Interviewer: The target is small ribosomal subunit protein uS15 from Syntrophobacter fumaroxidans.

Its sequence is: MVMTPEKKKEIIEGFKVHSADTGSPEVQIALLSERISYLTEHFKMHKKDHHSRRGLLKLVGQRRQLLNYLKKKNAERYNNVIERLGLRR

The starting minibinder is: SKEEEAAEGDAFLEREAAKFIAFLKAKGLPKEIKEFKALVDEYLKTHDQSVFLKIVKFMRDVDLADIDQ

Structure prediction before any mutation:
Amino acid sequence: MVMTPEKKKEIIEGFKVHSADTGSPEVQIALLSERISYLTEHFKMHKKDHHSRRGLLKLVGQRRQLLNYLKKKNAERYNNVIERLGLRR
Amino acid sequence: SKEEEAAEGDAFLEREAAKFIAFLKAKGLPKEIKEFKALVDEYLKTHDQSVFLKIVKFMRDVDLADIDQ
Repeated sequence: MVMTPEKKKEIIEGFKVHSADTGSPEVQIALLSERISYLTEHFKMHKKDHHSRRGLLKLVGQRRQLLNYLKKKNAERYNNVIERLGLRR
Repeated sequence: SKEEEAAEGDAFLEREAAKFIAFLKAKGLPKEIKEFKALVDEYLKTHDQSVFLKIVKFMRDVDLADIDQ
């Protein structure tokens, strides 16, 4: 099940850096995190869906790339997004 | 076919695993490399999908390995 427009809007509003912001690293990481969560739950229910397996690996790699980018650019923003998404070890 | 999709899925996992191992090597994380390789090997031998989920979780958690000491 793909993320609904309502859920997408909710995530964007929650992670905006400013009112017009829909494409910041924080927003992108949050959207990827929700998609990863969705595909993880989908995969638990449909374990022979190899398409979901590929998708999950791709999304995790994409999020890692953005997290590394954000960490290099602004460590405080990086720590904030990690805290808000519950990604701390 | 399902057989072709399964083989493509395993090949894709192996390629992504190699990229992740290169990432771990660049970060100097030999313990994590050993642990990750063991998970991938177990999945490829058993195709236990709960092991696949452990692989994904490991990759997500290690993204955070550089969080301050």

Designer: Every structure and outcome here comes from computational prediction, with nothing measured at the bench.

Interviewer: Phe52, in the binder's third helix, rests against target Phe43, Arg53 and Leu57. Does the F52D candidate lose affinity for the target?

Designer: Yes, it is predicted to lose affinity, so the starting design remains the parent sequence. The candidate has no reliable placement on the target. Aspartate probably fails because it puts a small, charged group where a ring covers nonpolar surface.

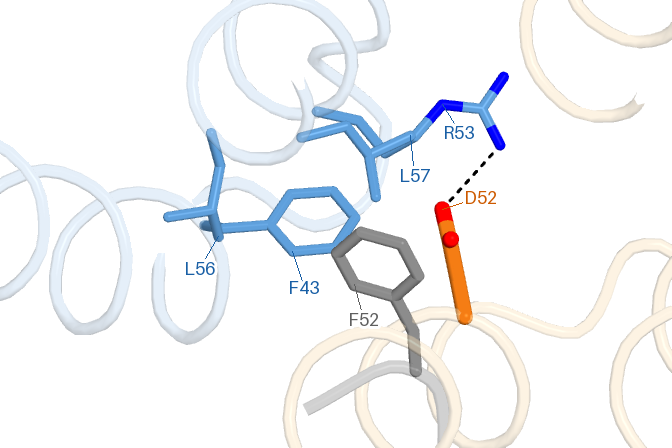
F52D is shown with the old side chain in gray, the new one in orange, and target Phe43, Arg53, Leu56 and Leu57 in blue. Throughout, dashed lines are the polar contacts of just the one model drawn; the discussion ignores those that don't recur across predictions.

Interviewer: Tyr43, in the binder's second helix, lies against target Arg53 and hydrogen-bonds to it. Would Y43F hurt how this binder sticks?

Designer: No, the prediction shows no real effect, and the parent sequence keeps tyrosine. Phenylalanine loses the hydrogen bond but still touches Arg53, while binder Gln49 gains a hydrogen bond to the backbone of target Lys47. The hydroxyl appears dispensable.

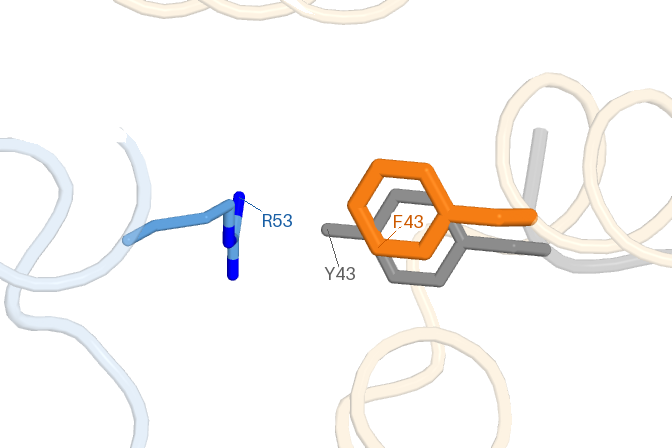
Y43F is shown beside target Arg53.

Interviewer: Binder Asp66, late in the third helix, holds target Lys71 through a salt bridge and a backbone hydrogen bond. Would you keep D66K or drop it?

Designer: Either way; predicted binding hardly shifts, so aspartate stays. The new lysine finds no lasting partner, but binder Ile67 picks up contacts with target Leu67 and Lys71, including a backbone hydrogen bond to the latter. Those may offset the loss.

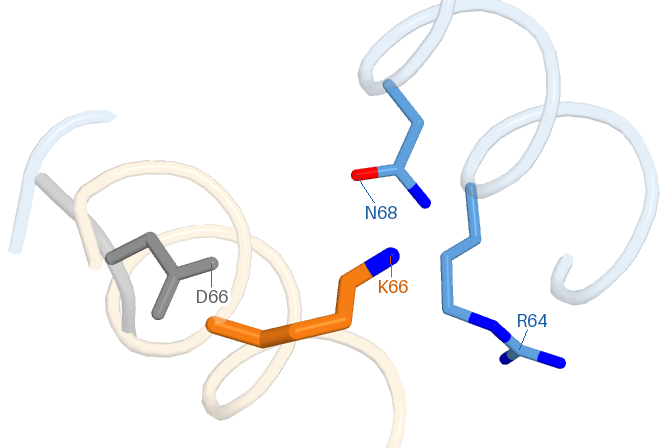
D66K is shown near target Arg64 and Asn68, with the old binder laid onto the new pose.

Interviewer: In the same helix, binder Leu64 touches target Leu87 and Arg89. Does L64F help or hurt?

Designer: Neither, as modelled, and leucine stays. The ring sits against target Arg63, Leu67 and Leu87, which suggests that this patch accepts a larger hydrophobic group without rewarding the added bulk.

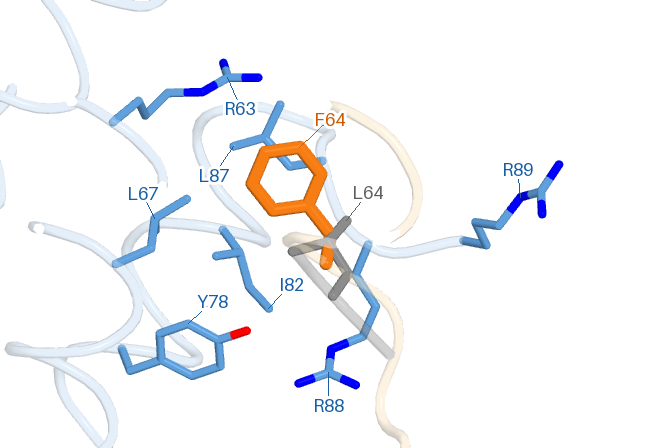
L64F is shown among target Arg63, Leu67, Tyr78, Ile82, Leu87, Arg88 and Arg89.

Interviewer: Leu53, also in the binder's third helix, leans on target Phe43. Does the L53K candidate lose affinity?

Designer: Yes, the predicted loss is large, and the substitution is set aside. No dependable bound arrangement emerges. Leucine is a natural partner for an aromatic ring, and burying lysine's charge there is probably costly, especially against such a basic target.

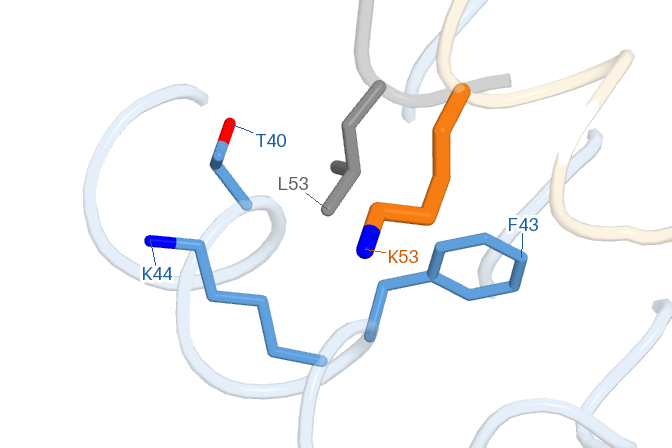
L53K is shown with target Thr40, Phe43 and Lys44.

Interviewer: A turn earlier, binder Gln49 contacts target Phe43 and Lys47. Would Q49F hurt how the binder sticks?

Designer: Yes, it's predicted to hurt badly, so glutamine stays. The complex becomes too uncertain to read contacts from. A rigid ring may fit poorly where the target's helix gives way to a loop, whereas glutamine can flex and offer hydrogen bonds to exposed backbone.

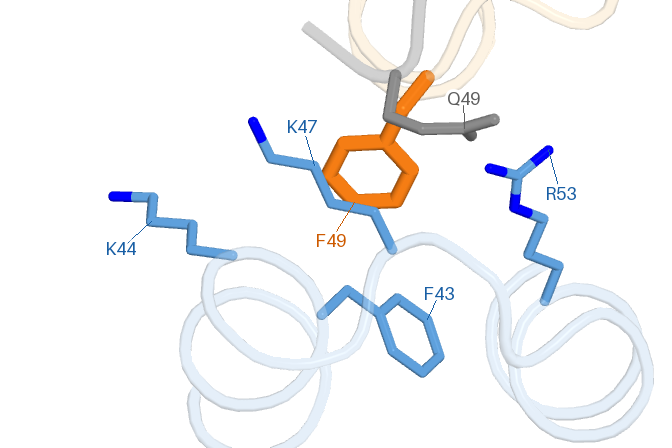
Q49F is shown with target Phe43, Lys44, Lys47 and Arg53.

Interviewer: Phe20, in the binder's first helix, lies against target Arg64. Would you keep F20D or drop it?

Designer: Drop it; predicted binding suffers, and the binder has no convincing position on the target. Although aspartate could in principle pair with arginine, it lacks the ring's broad face and favors a helix less. Either the contact or the binder's own fold may depend on those properties.

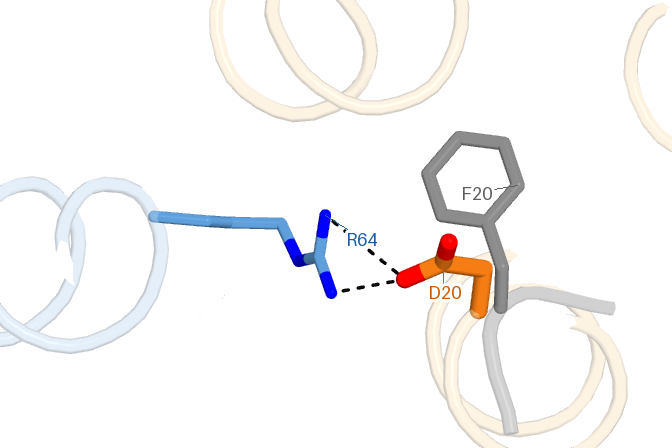
F20D is shown next to target Arg64.

Interviewer: Binder Arg60, midway along the third helix, touches target Val60. Does R60P help or hurt?

Designer: It hurts severely in the prediction and is discarded. There is no trustworthy pose to inspect. Proline lacks the backbone amide hydrogen that a helix relies on, so it likely distorts the helix carrying much of the interface.

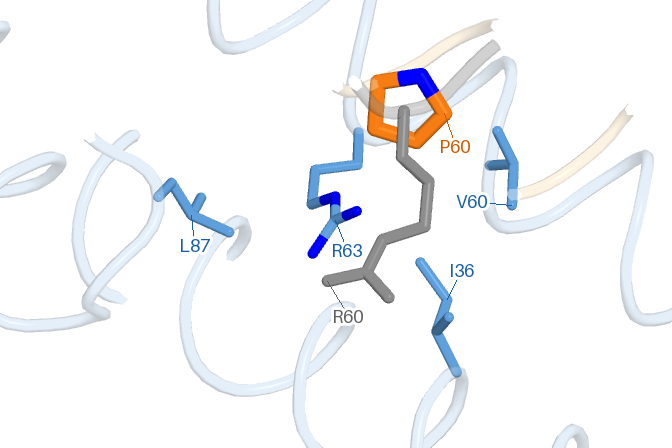
R60P is shown with target Ile36, Val60, Arg63 and Leu87.

Interviewer: Its neighbor, binder Met59, also meets target Val60. Does the M59Y candidate lose affinity?

Designer: Yes, computed affinity falls sharply, so methionine stays. How this candidate would dock is unresolved. My inference is that a slender, flexible chain fits against the target's helix here and a wide ring crowds it.

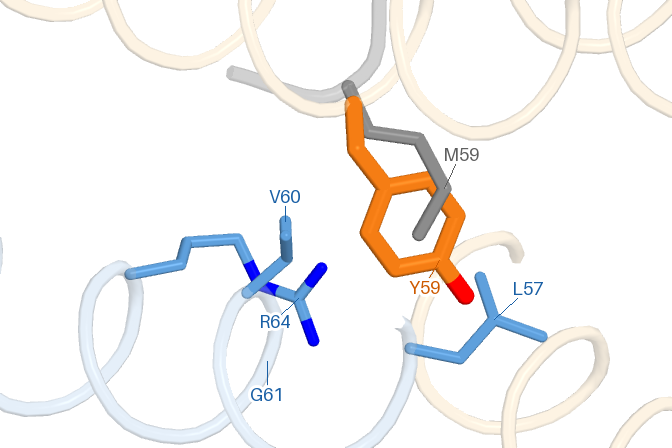
M59Y is shown with target Leu57, Val60, Gly61 and Arg64.

Interviewer: A turn further along, binder Asp63 rests against target Arg64. Would D63Y hurt how the binder sticks?

Designer: No, it's predicted to help a great deal, actually, and this candidate becomes the parent sequence. Tyrosine covers both target Val60 and Arg64. Binder Ile67 gains contacts with target Leu67 and Asn68, plus a backbone hydrogen bond to Lys71. In exchange, binder Leu13 leaves target Leu57, binder Phe23 leaves target Arg64, and binder Asp66 loses its salt bridge to target Lys71. The ring probably suits this spot because it can bury the valine while lying along the arginine, a span too wide for aspartate.

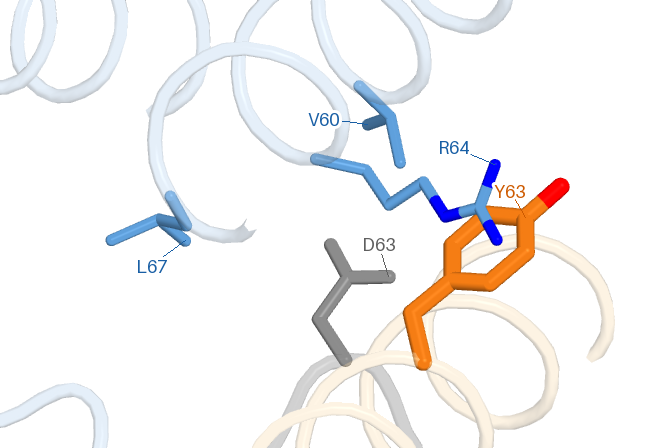
D63Y is shown with target Val60, Arg64 and Leu67.

Interviewer: With Tyr63 in the binder, its Leu64 touches target Leu87. Would you keep L64E or drop it?

Designer: Drop it; modelled binding is weaker than for the parent sequence. Glutamate forms a salt bridge with target Arg63 but gives up Leu87. Since phenylalanine is tolerated here, hydrophobic contact seems to be worth more than the charge pair.

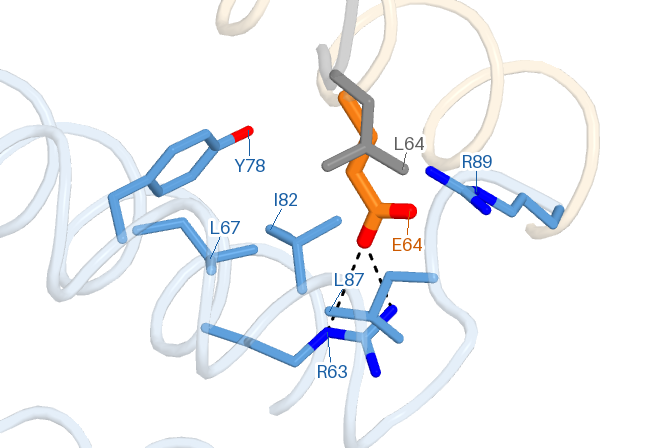
L64E is shown among target Arg63, Leu67, Tyr78, Ile82, Leu87 and Arg89.

Interviewer: Ala6, early in the binder's first helix, makes a backbone hydrogen bond to target Arg53. Does A6W help or hurt?

Designer: It helps predicted binding, so the parent sequence now carries D63Y+A6W. Tryptophan lies against target Lys48, His50 and Arg53. Binder Glu5 also reaches His50, binder Leu13 returns to target Leu57, and binder Gln49 hydrogen-bonds to the backbone of target Lys44, though binder Val56 loses target Leu56. The gain plausibly comes from the broad indole extending the interface over basic side chains, which pair well with aromatic faces.

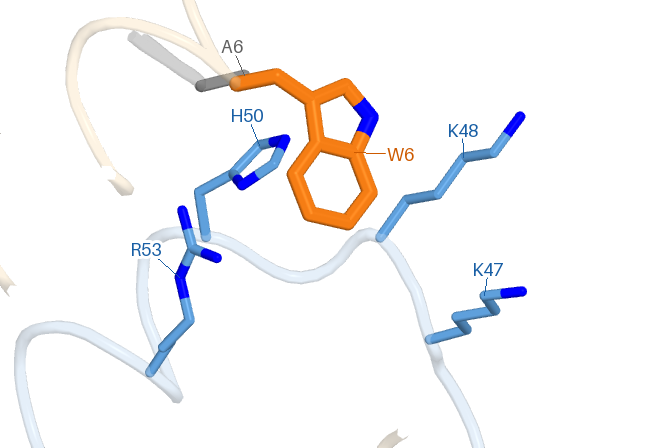
A6W is shown with target Lys47, Lys48, His50 and Arg53.

Interviewer: Binder Tyr63 spans target Val60 and Arg64. With tryptophan now in place, does the Y63D candidate lose affinity?

Designer: Yes, a large loss is predicted, and tyrosine stays. The binder shifts on the target, with aspartate touching target Arg88 and Arg89 and hydrogen-bonding to the latter's backbone. Binder Arg60 trades its hydrogen bond to target Leu87 for one to Arg63, while binder Trp6 and Phe52 lose target Lys48 and Leu56, respectively. Tyrosine seems to hold the whole arrangement in register.

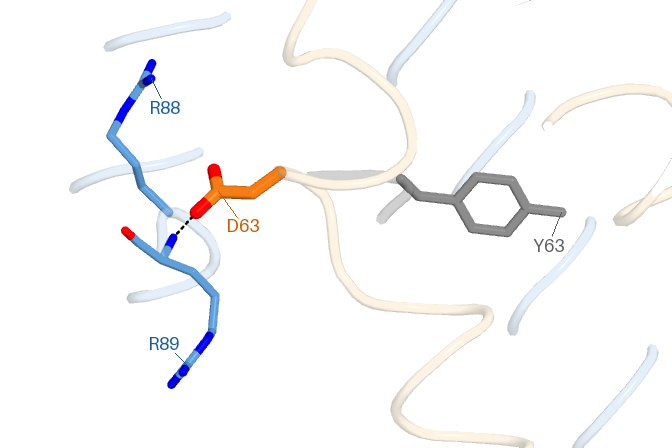
Y63D is shown near target Arg88 and Arg89, with the old binder laid onto the new pose.

Interviewer: His47, in a binder loop, only grazes target Arg53. Would H47D hurt how the binder sticks?

Designer: No real effect is expected, so histidine stays. Aspartate makes no persistent contact. Binder Trp6 gains target Asp49, and binder Trp6 and Gly9 make backbone hydrogen bonds to target Arg53, while binder Gln49 loses its bond to target Lys44. The position is probably too peripheral for the added charge to matter.

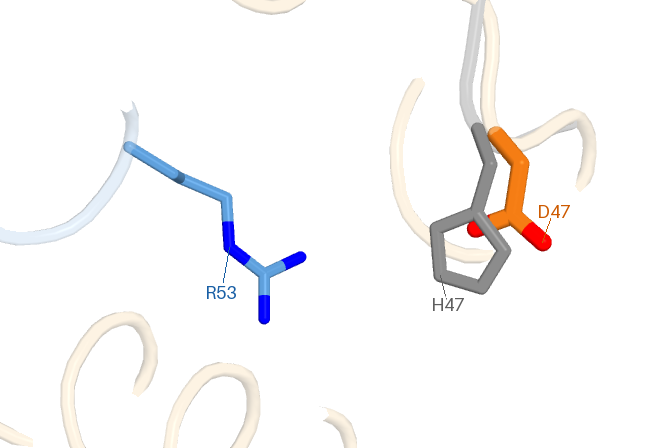
H47D is shown beside target Arg53.

Interviewer: Binder Leu64 still contacts target Leu87 in the D63Y+A6W parent sequence. Would you keep L64E in this setting or drop it?

Designer: Drop it; computed binding suffers heavily. Glutamate again bridges to target Arg63. Binder Val56 and Arg60 gain target Leu56 and Ile36, respectively, and binder Gln49 moves its hydrogen bond from the backbone of target Lys44 to that of Lys47. Meanwhile, binder Glu5 loses target His50 and binder Trp6 loses target Lys48. The salt bridge again looks like a poor trade for hydrophobic contact, and those distant losses may add to the cost.

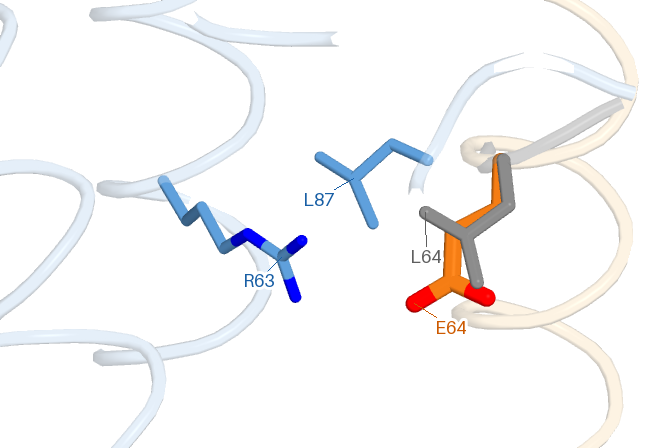
L64E is shown near target Arg63 and Leu87, with the old binder laid onto the new pose.

Interviewer: Asp10, in the binder's first helix, forms a salt bridge with target Arg53. Does D10N help or hurt?

Designer: Neither, by the prediction, so aspartate stays. Asparagine hydrogen-bonds to the same arginine, and binder Trp6 adds a backbone hydrogen bond to it. A neutral polar partner is apparently enough.

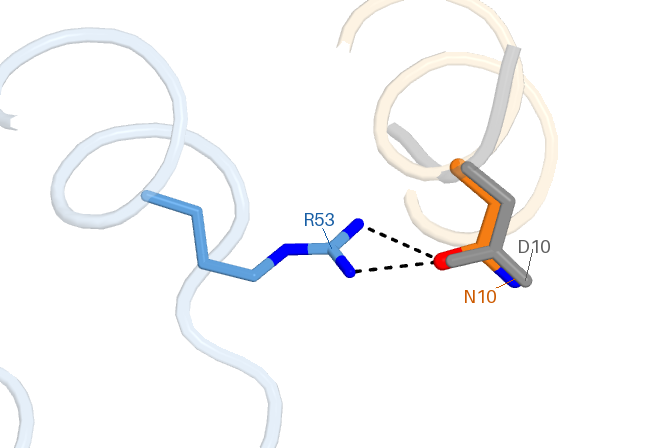
D10N is shown next to target Arg53.

Interviewer: Nearby, binder Phe12 lies across target Arg54, Leu57 and Lys58. Does the F12S candidate lose affinity?

Designer: Yes, modelled affinity drops, and phenylalanine stays. Serine reaches only target Arg54. Binder Glu16 and Val56 pick up target Lys58 and Leu56, respectively, while binder Gln49 loses its bond to target Lys44. Serine is likely too small and polar to cover the leucine and the hydrocarbon stems of the basic residues around it.

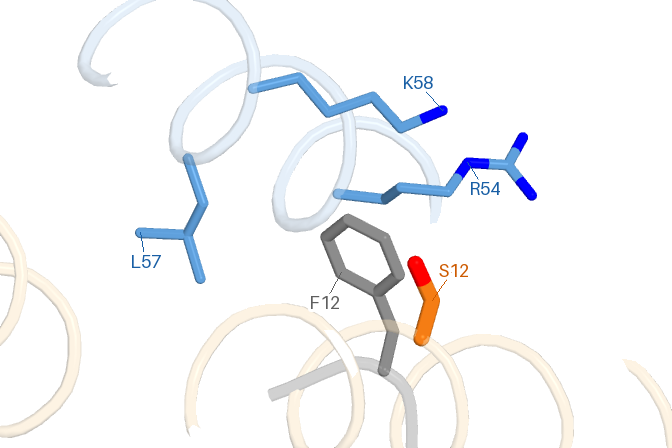
F12S is shown with target Arg54, Leu57 and Lys58.

Interviewer: Ile67, near the end of the binder's third helix, nestles among target Leu67, Asn68, Lys71 and Tyr78, with a backbone hydrogen bond to Lys71. Would I67Y hurt how the binder sticks?

Designer: Yes, it's predicted to hurt greatly, so isoleucine stays. With no credible bound structure, contacts can't explain the result. The recess may simply be too tight for the longer tyrosine.

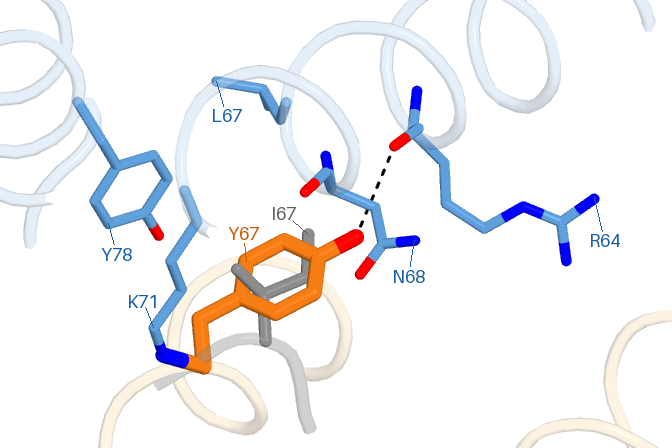
I67Y is shown among target Arg64, Leu67, Asn68, Lys71 and Tyr78.

Interviewer: Binder Arg60 now touches target Leu87 and hydrogen-bonds to its backbone, while sitting near the like charge of target Arg63. Would you keep R60L or drop it?

Designer: Either way; expected binding is about the same, so arginine stays. Leucine settles against target Ile36 and Val60. Binder Met59 gains target Val60, and binder Phe23 and Ile67 gain target Arg64. However, binder Asp66 loses its salt bridge to that arginine, and binder Trp6 and Gln49 lose their links to target Lys48 and Lys44. Gains and losses may cancel. This tolerance also suggests that proline's problem here lies in the backbone.

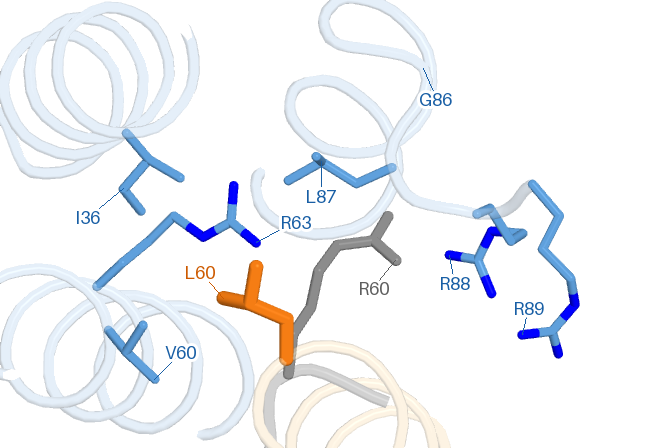
R60L is shown among target Ile36, Val60, Arg63, Gly86, Leu87, Arg88 and Arg89.

Interviewer: Which candidate ranks best overall?

Designer: D63Y+A6W, which is predicted to bind far better than the starting design, with a confidently modelled interface.

Its sequence is: SKEEEWAEGDAFLEREAAKFIAFLKAKGLPKEIKEFKALVDEYLKTHDQSVFLKIVKFMRDVYLADIDQ

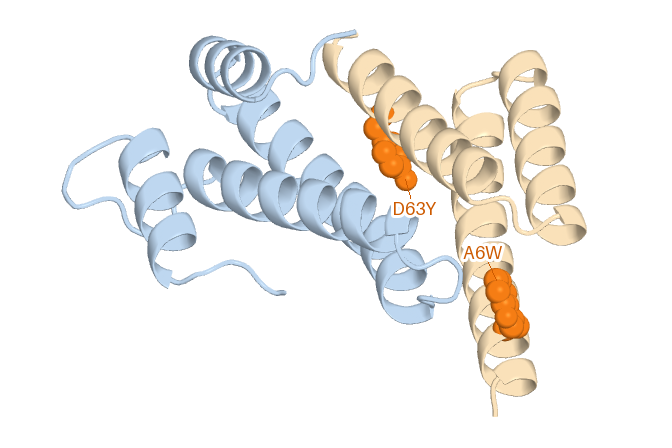
The whole final complex is shown with the target in pale blue, the binder in pale orange, and the substituted binder side chains Trp6 and Tyr63 as orange spheres.

Interviewer: What does this target want from a binder?

Designer: Although the target is rich in arginine and lysine, the predictions favor aromatic and hydrophobic coverage over added negative charge. Binder Tyr63 brings the largest gain, across target Val60 and Arg64, and binder Trp6 adds a further one around target Lys48, His50 and Arg53. They also favor keeping the binder's rings at Phe12, Phe20 and Phe52, its leucine at position 53, and leucine or phenylalanine at position 64.

Rings are not welcome everywhere. The binder fares far better in the predictions with polar Gln49, flexible Met59 and compact Ile67 than with the aromatic replacements at those sites. There is more freedom at binder positions 10, 43, 47 and 66, and position 60 accepts arginine or leucine. The predictions argue against proline in the middle of the third helix, against swapping a broad ring for a small polar group, and against putting charge at the hydrophobic contacts, even where a salt bridge can form.